Client: The target is a DUF4375 domain-containing protein from Bacillota.

Target sequence: MGLDIRVFKNLKVVENPQLDEDGAVENCETEWTPGESMKWSEEHFPGRGEGVDPDKVYTWEDSFSFRAGSYSGYGWWRRKLEEFKGDNAFQELINFADNEGTIGPVVSKKLAKDFNEHADAAREYARTLGDAGEVWLYLYDDWKKAFEMASENGAVDFY

Starting minibinder: QRYFPLTREYAEFKQKMFIRKVKFYFKRYMKKHGDSEELREFLKRFIREIRRRFEQFLKDNGLGN

Predicted structure:
């Protein structure tokens, strides 16, 4: 069991969407709804979803997905991110849910800047992690791509 | 990392999200391997069992109705 990430570029509202009795979209290959997942994350982490409406169904121009890890693996990855530069950066990701929720384009733009500004230092930091450094840096680059893409009128879906 | 205590409300949220995730992967499976009434009926039975086990979990933790 773990955290999966789905990233969208250039969201567009779907008119007259079809949702089933559980709120699931009919075609998940072309449609996405933030829904109850985002309502929950907005309740506990207000503002992270700015630019996305949880009551809408969206399609997108482009998407990207990756596995962030098992829940314990993601916990480890974020602890290292905090040790790396948590004083100065990344707080909107470090201080977010680990299992559900939505980060919108406004926060994604700030996080993309954080990941870009520290990318060279992250390579150096990864070397201090021994054998685990390769995986840590791989995920750093996946998250960087995620927020870069989502900053373009998109979103990051935690599922 | 924020801690979320077990309440009925939080547990119900987690169940809804788990069912949504199950449906997501099941629909992708059907898209790759074919859609059939047998698979749809299996999904319905599987979700019913998830809900049954969830209610038992709530009762076991003092959150049952």
């Amino acid at each position: 069991m773990g955290l999966d990430i789905r990233v969208f570029k250039n969201l567009k509202v779907v008119e007259n969407p079809q949702l089933d009795e559980d709120g699931a979209v009919e075609n998940c290959e072309t449609e996405w709804t933030p829904g109850e997942s985002m309502k929950w994350s907005e309740e506990h982490f207000p503002g992270r979803g700015e630019g996305v409406d949880p009551d809408k169904v969206y399609t997108w121009e482009d998407s990207f997905s990756f596995r962030a890890g098992s829940y314990s693996g993601y916990g480890w990855w974020r602890r290292k991110l905090e040790e790396f530069k948590g004083d100065n950066a990344f707080q909107e990701l470090i201080n977010f849910a680990d299992n559900e929720g939505t980060i919108g384009p406004v926060v994604s733009k700030k996080l993309a800047k954080d990941f870009n500004e520290h990318a060279d230092a992250a390579r150096e930091y990864a070397r201090t992690l021994g054998d685990a450094g390769e995986v840590w840096l791989y995920l750093y680059d996946d998250w960087k791509k995620a927020f870069e893409m989502a900053s373009e009128n998109g979103a990051v879906d935690f599922y | 990392q924020r801690y979320f205590p077990l309440t009925r409300e939080y547990a119900e949220f987690k169940q809804k999200m788990f069912i949504r995730k199950v449906k997501f992967y099941f629909k992708r499976y059907m898209k790759k391997h074919g859609d059939s009434e047998e698979l749809r009926e299996f999904l319905k039975r599987f979700i019913r069992e998830i809900r049954r086990r969830f209610e038992q979990f709530l009762k076991d933790n003092g959150l049952g109705n």

Consultant: Every structure and binding effect discussed here is a computational prediction, not a measurement.

Client: In the first round, do binder mutations Arg2 to Ala, Lys14 to Tyr and Tyr25 to Asp improve or worsen binding?

Consultant: They worsen predicted binding, so the starting design remains the incumbent. Arg2, in the opening loop, loses its hold on target His44 and Phe45. In the first helix, position 14 stays marginal, while Asp25 gives up tyrosine's hydrogen bond to target Asp4 and contact with Tyr159. Either loss could be responsible.

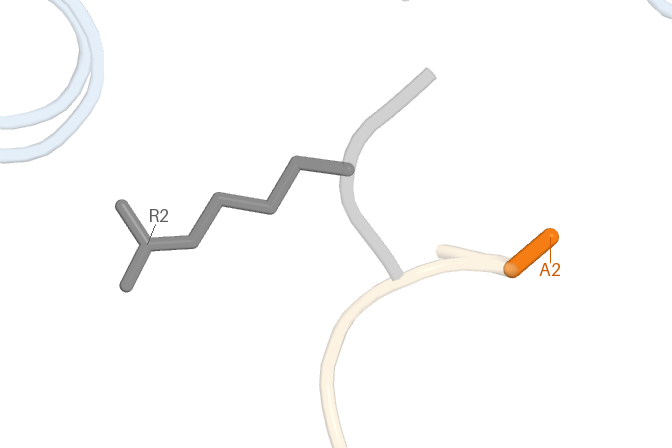
Arg2 to Ala, with the old binder overlaid on the new pose and no target residue near enough to draw; close-ups show old side chains gray, new ones orange and target residues blue. Here and below, any dashes link polar atoms that lie close in one sampled model; some don't hold up in repeat predictions, and the text doesn't count them.

Client: Are Tyr10 to Phe, Phe13 to Met and Lys23 to Phe expected to enhance or reduce affinity?

Consultant: They are expected to reduce it sharply, leaving no reliable pose. In the incumbent's first helix, Tyr10 and Phe13 lie against target Trp40, Tyr10 hydrogen-bonds to target Asn99, and Lys23 pairs with target Asp20 and Asp22. A hydroxyl, a ring and a charge disappear together, so blame cannot be assigned.

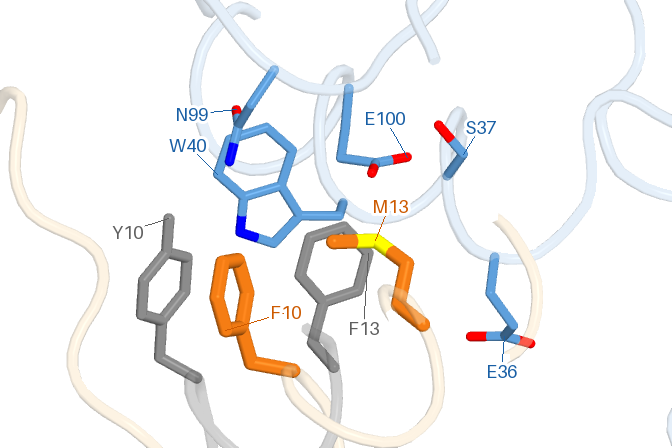
Phe13 to Met and Tyr10 to Phe, with target Glu36, Ser37, Trp40, Asn99 and Glu100.

Client: I'm worried Lys32 to Arg might wreck binding. Should I be?

Consultant: No, it seems to leave predicted binding alone, and the incumbent stays. Late in the first helix, Arg32 makes a salt bridge to target Glu29 that lysine lacked. Binder Arg28 loses its bridge to that same residue, so the exchange may cancel out.

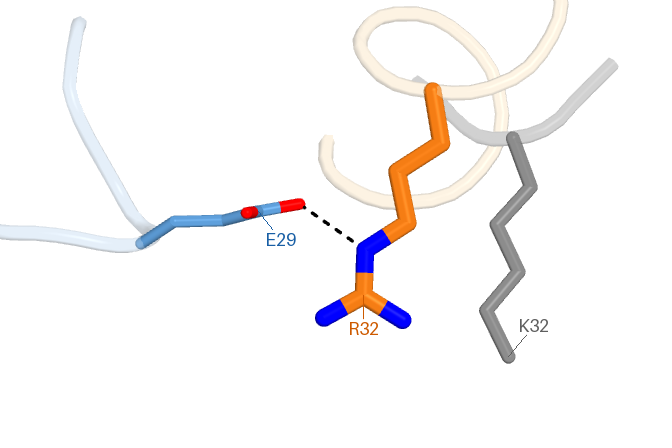
Lys32 to Arg, with target Glu29.

Client: Consider Phe13 to Trp. Does it raise, lower or preserve binding?

Consultant: It lowers predicted binding greatly, and the binder has no dependable placement. Phe13 nestles against target Ser37, Trp40 and Glu100. Tryptophan is aromatic too, but its larger ring system probably does not fit there.

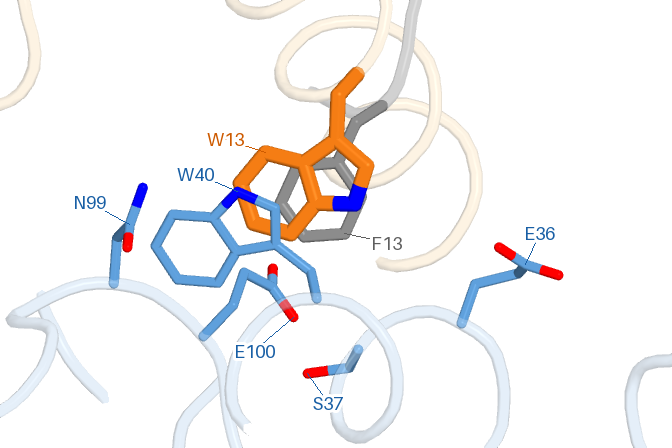
Phe13 to Trp, with target Glu36, Ser37, Trp40, Asn99 and Glu100.

Client: Does the variant with Phe24 to Tyr and Tyr25 to Phe retain less affinity than the incumbent?

Consultant: No, it is predicted to hold more and becomes the incumbent. Tyr24 keeps the ring's contacts with target Arg6, Cys28 and Tyr159 and adds a hydrogen bond to Arg6. Phe25 loses the bond to target Asp4 but still touches Tyr159. The new bond may help, though neither mutation is tested alone.

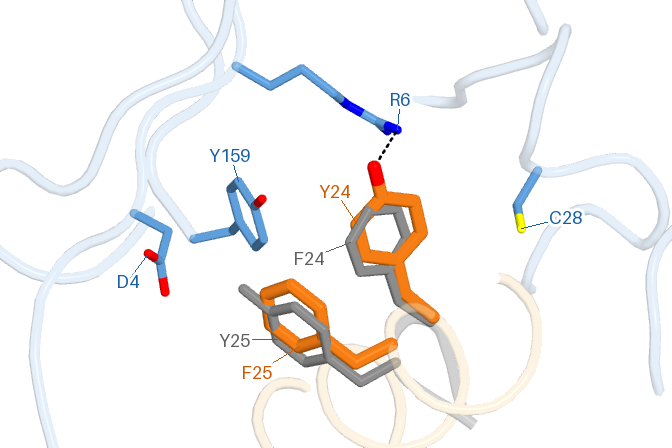
Phe24 to Tyr and Tyr25 to Phe, with target Asp4, Arg6, Cys28 and Tyr159.

Client: Is binding lower or higher after Arg51 to Lys?

Consultant: Neither; the prediction is essentially the same, and Arg51 stays. From the second helix it only grazes target Asp22 in this incumbent, so lysine's lack of a lasting contact probably costs little.

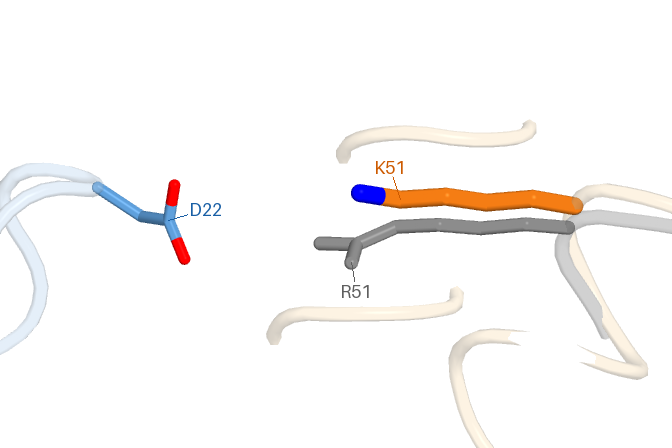
Arg51 to Lys, with target Asp22.

Client: Can you tell me whether Lys23 to Ala improves or worsens binding?

Consultant: It worsens it in the prediction. Lys23 forms salt bridges with Asp20 and Asp22 in an acidic target loop. Alanine has neither the reach nor the charge, which suggests that this pairing matters.

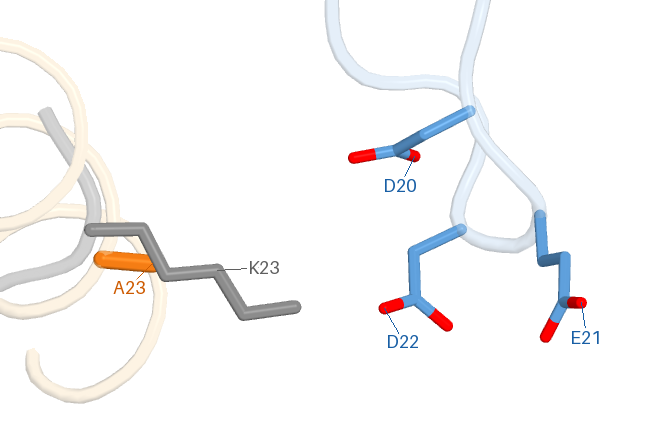
Lys23 to Ala, with target Asp20, Glu21 and Asp22.

Client: Is Lys27 to Arg expected to be affinity-enhancing or affinity-reducing?

Consultant: It is expected to be enhancing, and it joins the incumbent. One helical turn beyond Lys23, arginine keeps lysine's links to target Asp20 and the Val25 backbone, loses touch with Cys28, and adds a salt bridge to Glu26. Its broad guanidinium group may engage both acids more easily. Elsewhere, binder Arg51 gains a bridge to target Asp22, while Arg28 loses its bridge to Glu29.

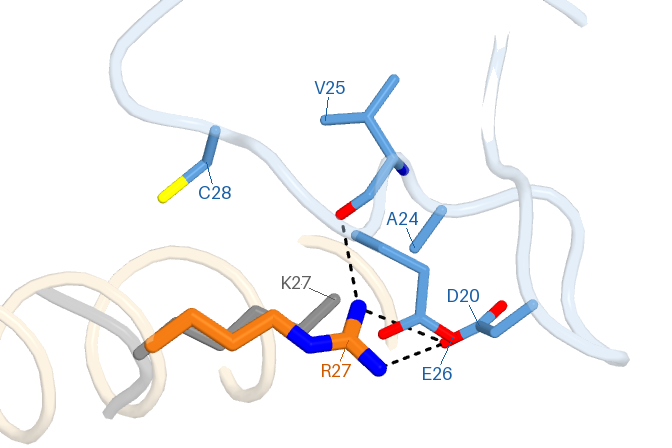
Lys27 to Arg, with target Asp20, Ala24, Val25, Glu26 and Cys28.

Client: Should I worry that Gln1 to Gly and Phe25 to Asp might damage binding?

Consultant: Yes, binding is predicted to worsen. The binder's tip lets go of target Arg78, and position 25 loses target Tyr159. Both variants containing Asp25 fare worse, perhaps because an acid replaces a ring near target Asp4, but each carries other mutations.

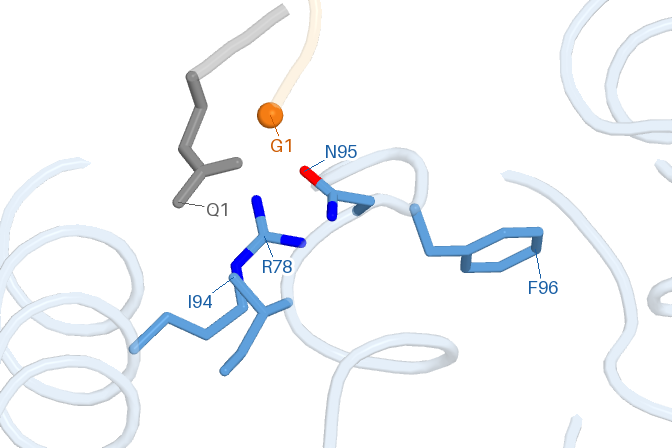
Gln1 to Gly, with target Arg78, Ile94, Asn95 and Phe96.

Client: Consider Phe13 to Arg, Arg20 to Ala and Tyr24 to Phe. Do they raise, lower or preserve binding?

Consultant: They lower predicted binding substantially. Arg13 trades the site beside target Trp40 for contact with Glu36 and a salt bridge to Glu43. Ala20 loses a hydrogen bond to the target's Thr33 backbone, and Phe24 loses the one to Arg6. Binder Phe4, Tyr10 and Lys21 also shed contacts. The new bridge apparently cannot offset all that.

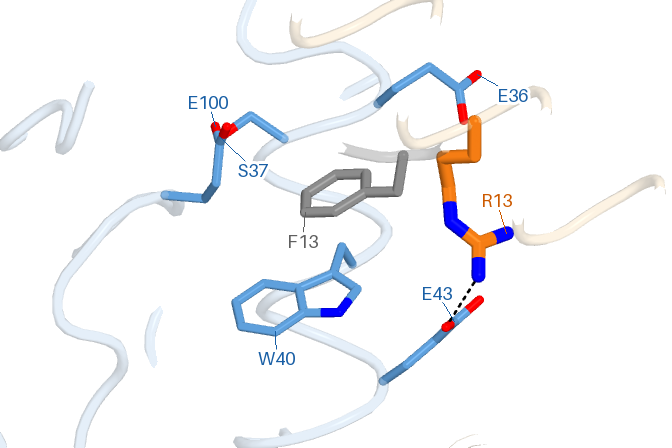
Phe13 to Arg, with target Glu36, Ser37, Trp40, Glu43 and Glu100.

Client: With Arg20 to Tyr, Arg27 to Lys and Arg28 to Lys, does the binder retain less affinity than the incumbent?

Consultant: Yes, it is predicted to retain less. Tyr20 leaves target Thr33 for Asp22 and Ala24. Lys27 bridges to target Glu26 but misses Asp20, and binder Lys23 loses its bridge to Glu21. Position 28 stays peripheral. This fits a preference for Arg27, though the other mutations may contribute.

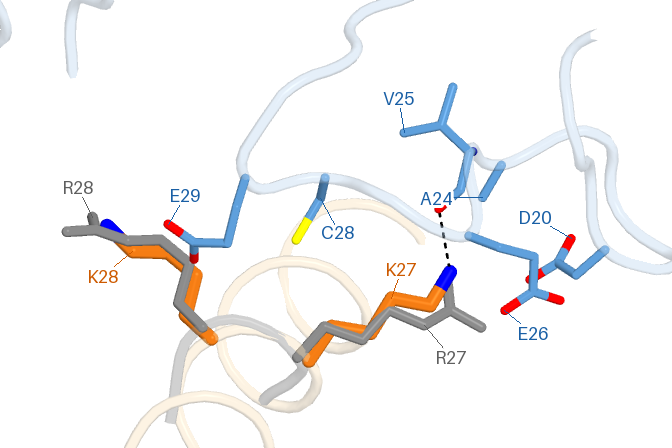
Arg27 to Lys and Arg28 to Lys, with target Asp20, Ala24, Val25, Glu26, Cys28 and Glu29.

Client: Is binding lower or higher after Phe13 to Leu and Tyr24 to Pro?

Consultant: It is predicted to be much lower, with no trustworthy pose. The rings facing target Trp40 and Arg6 both go. Leucine may fill its site poorly, and proline, lacking a backbone NH, may disrupt the first helix.

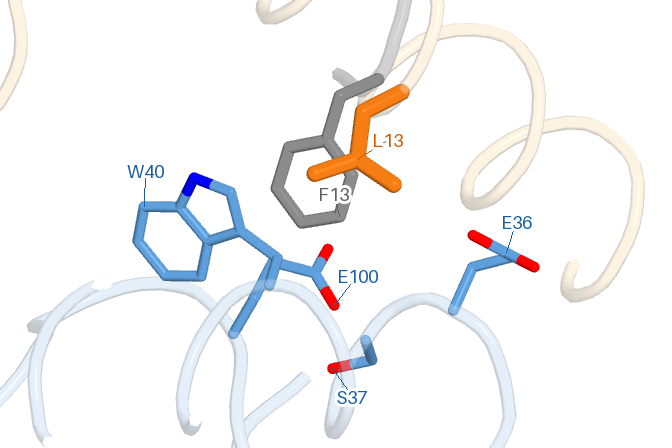
Phe13 to Leu, with target Glu36, Ser37, Trp40 and Glu100.

Client: Does Met17 to His improve or worsen binding?

Consultant: It worsens predicted binding severely, leaving the pose uncertain. Met17, one turn from Phe13, fits against target Glu36, Ser37 and Glu100. Despite those polar neighbours, a flexible, nonpolar chain seems to suit the space better than a rigid, polar ring.

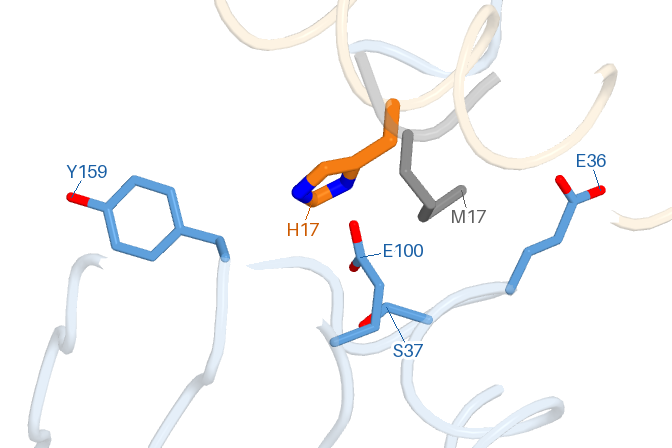
Met17 to His, with target Glu36, Ser37, Glu100 and Tyr159.

Client: Are Lys14 to Ala, Met17 to Phe and Tyr24 to Asp expected to enhance or reduce affinity?

Consultant: They are expected to reduce it greatly, again without a credible pose. Lys14 only brushes target Asn99, so the others are likelier causes. Phe17 puts another rigid ring in methionine's place, and Asp24 removes the ring lying against target Arg6, Cys28 and Tyr159.

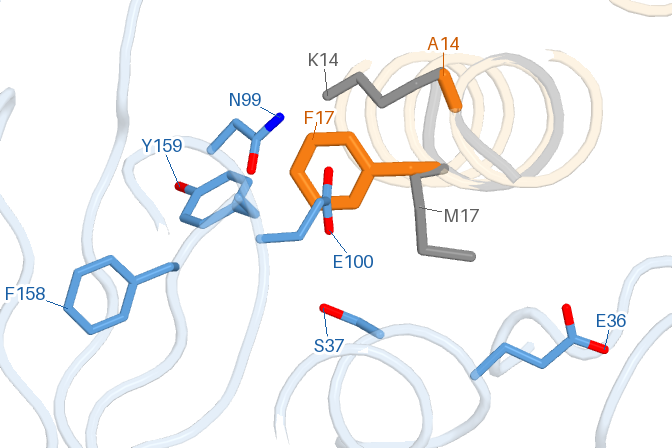
Met17 to Phe and Lys14 to Ala, overlaid on the earlier design's pose, with target Glu36, Ser37, Asn99, Glu100, Phe158 and Tyr159.

Client: I'm worried Lys16 to Leu, Lys31 to Ala and Lys32 to Arg might wreck binding. Should I be?

Consultant: No, they are predicted to enhance it, and all three enter the incumbent. In the first helix, Leu16 replaces a salt bridge to target Glu36 with close contact against Glu36 and Asp22. Ala31 still touches target Glu29, and Arg32 bridges to it. Binder Ile19 also gains contact with Asp22. A snugger fit may explain the gain. Arg32 alone was neutral in an earlier design, but no single mutation can take the credit.

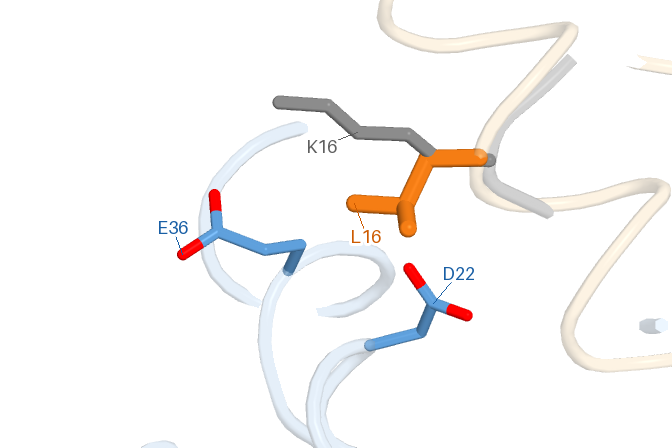
Lys16 to Leu, with target Asp22 and Glu36.

Client: Consider Arg51 to His. Does it raise, lower or preserve binding?

Consultant: It preserves predicted binding, and the incumbent stays. Histidine loses the salt bridge to target Asp22, which appears dispensable, perhaps because binder Lys23 also pairs with that acid.

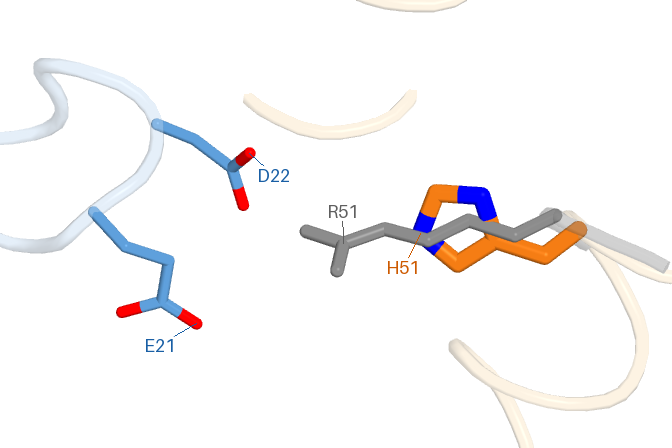
Arg51 to His, with target Glu21 and Asp22.

Client: Which design is best overall?

Consultant: The one carrying Leu16, Tyr24, Phe25, Arg27, Ala31 and Arg32. It is predicted to bind far better than the start, with a confidently modelled interface.

Final sequence: QRYFPLTREYAEFKQLMFIRKVKYFFRRYMARHGDSEELREFLKRFIREIRRRFEQFLKDNGLGN

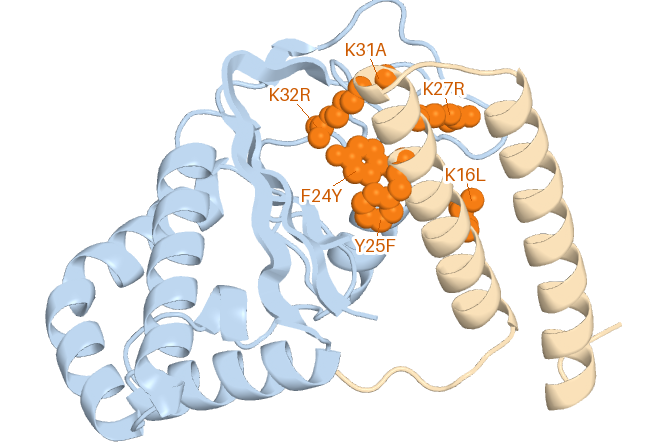
The whole final complex, with the target pale blue, the binder pale orange and side chains that differ from the start as orange spheres.

Client: What does this target want from a binder?

Consultant: The predictions favor an interface carried mainly by the first helix. Binder Phe13 and Met17 fit against the target's Glu36, Ser37 and Trp40 region, flanked by Phe4, Tyr10 and Leu16. Rings at 24 and 25 meet target Tyr159, with Tyr24 also bonding to Arg6. Positive Lys23 and Arg27 engage the acidic loop from target Asp20 to Glu26. Positions 32 and 51 look more forgiving.

The predictions argue against tryptophan at 13, histidine at 17 and removing the charge at 23. Less certainly, since those mutations come in groups, they disfavor other replacements at 13 and 17, proline or aspartate at 24, and aspartate at 25.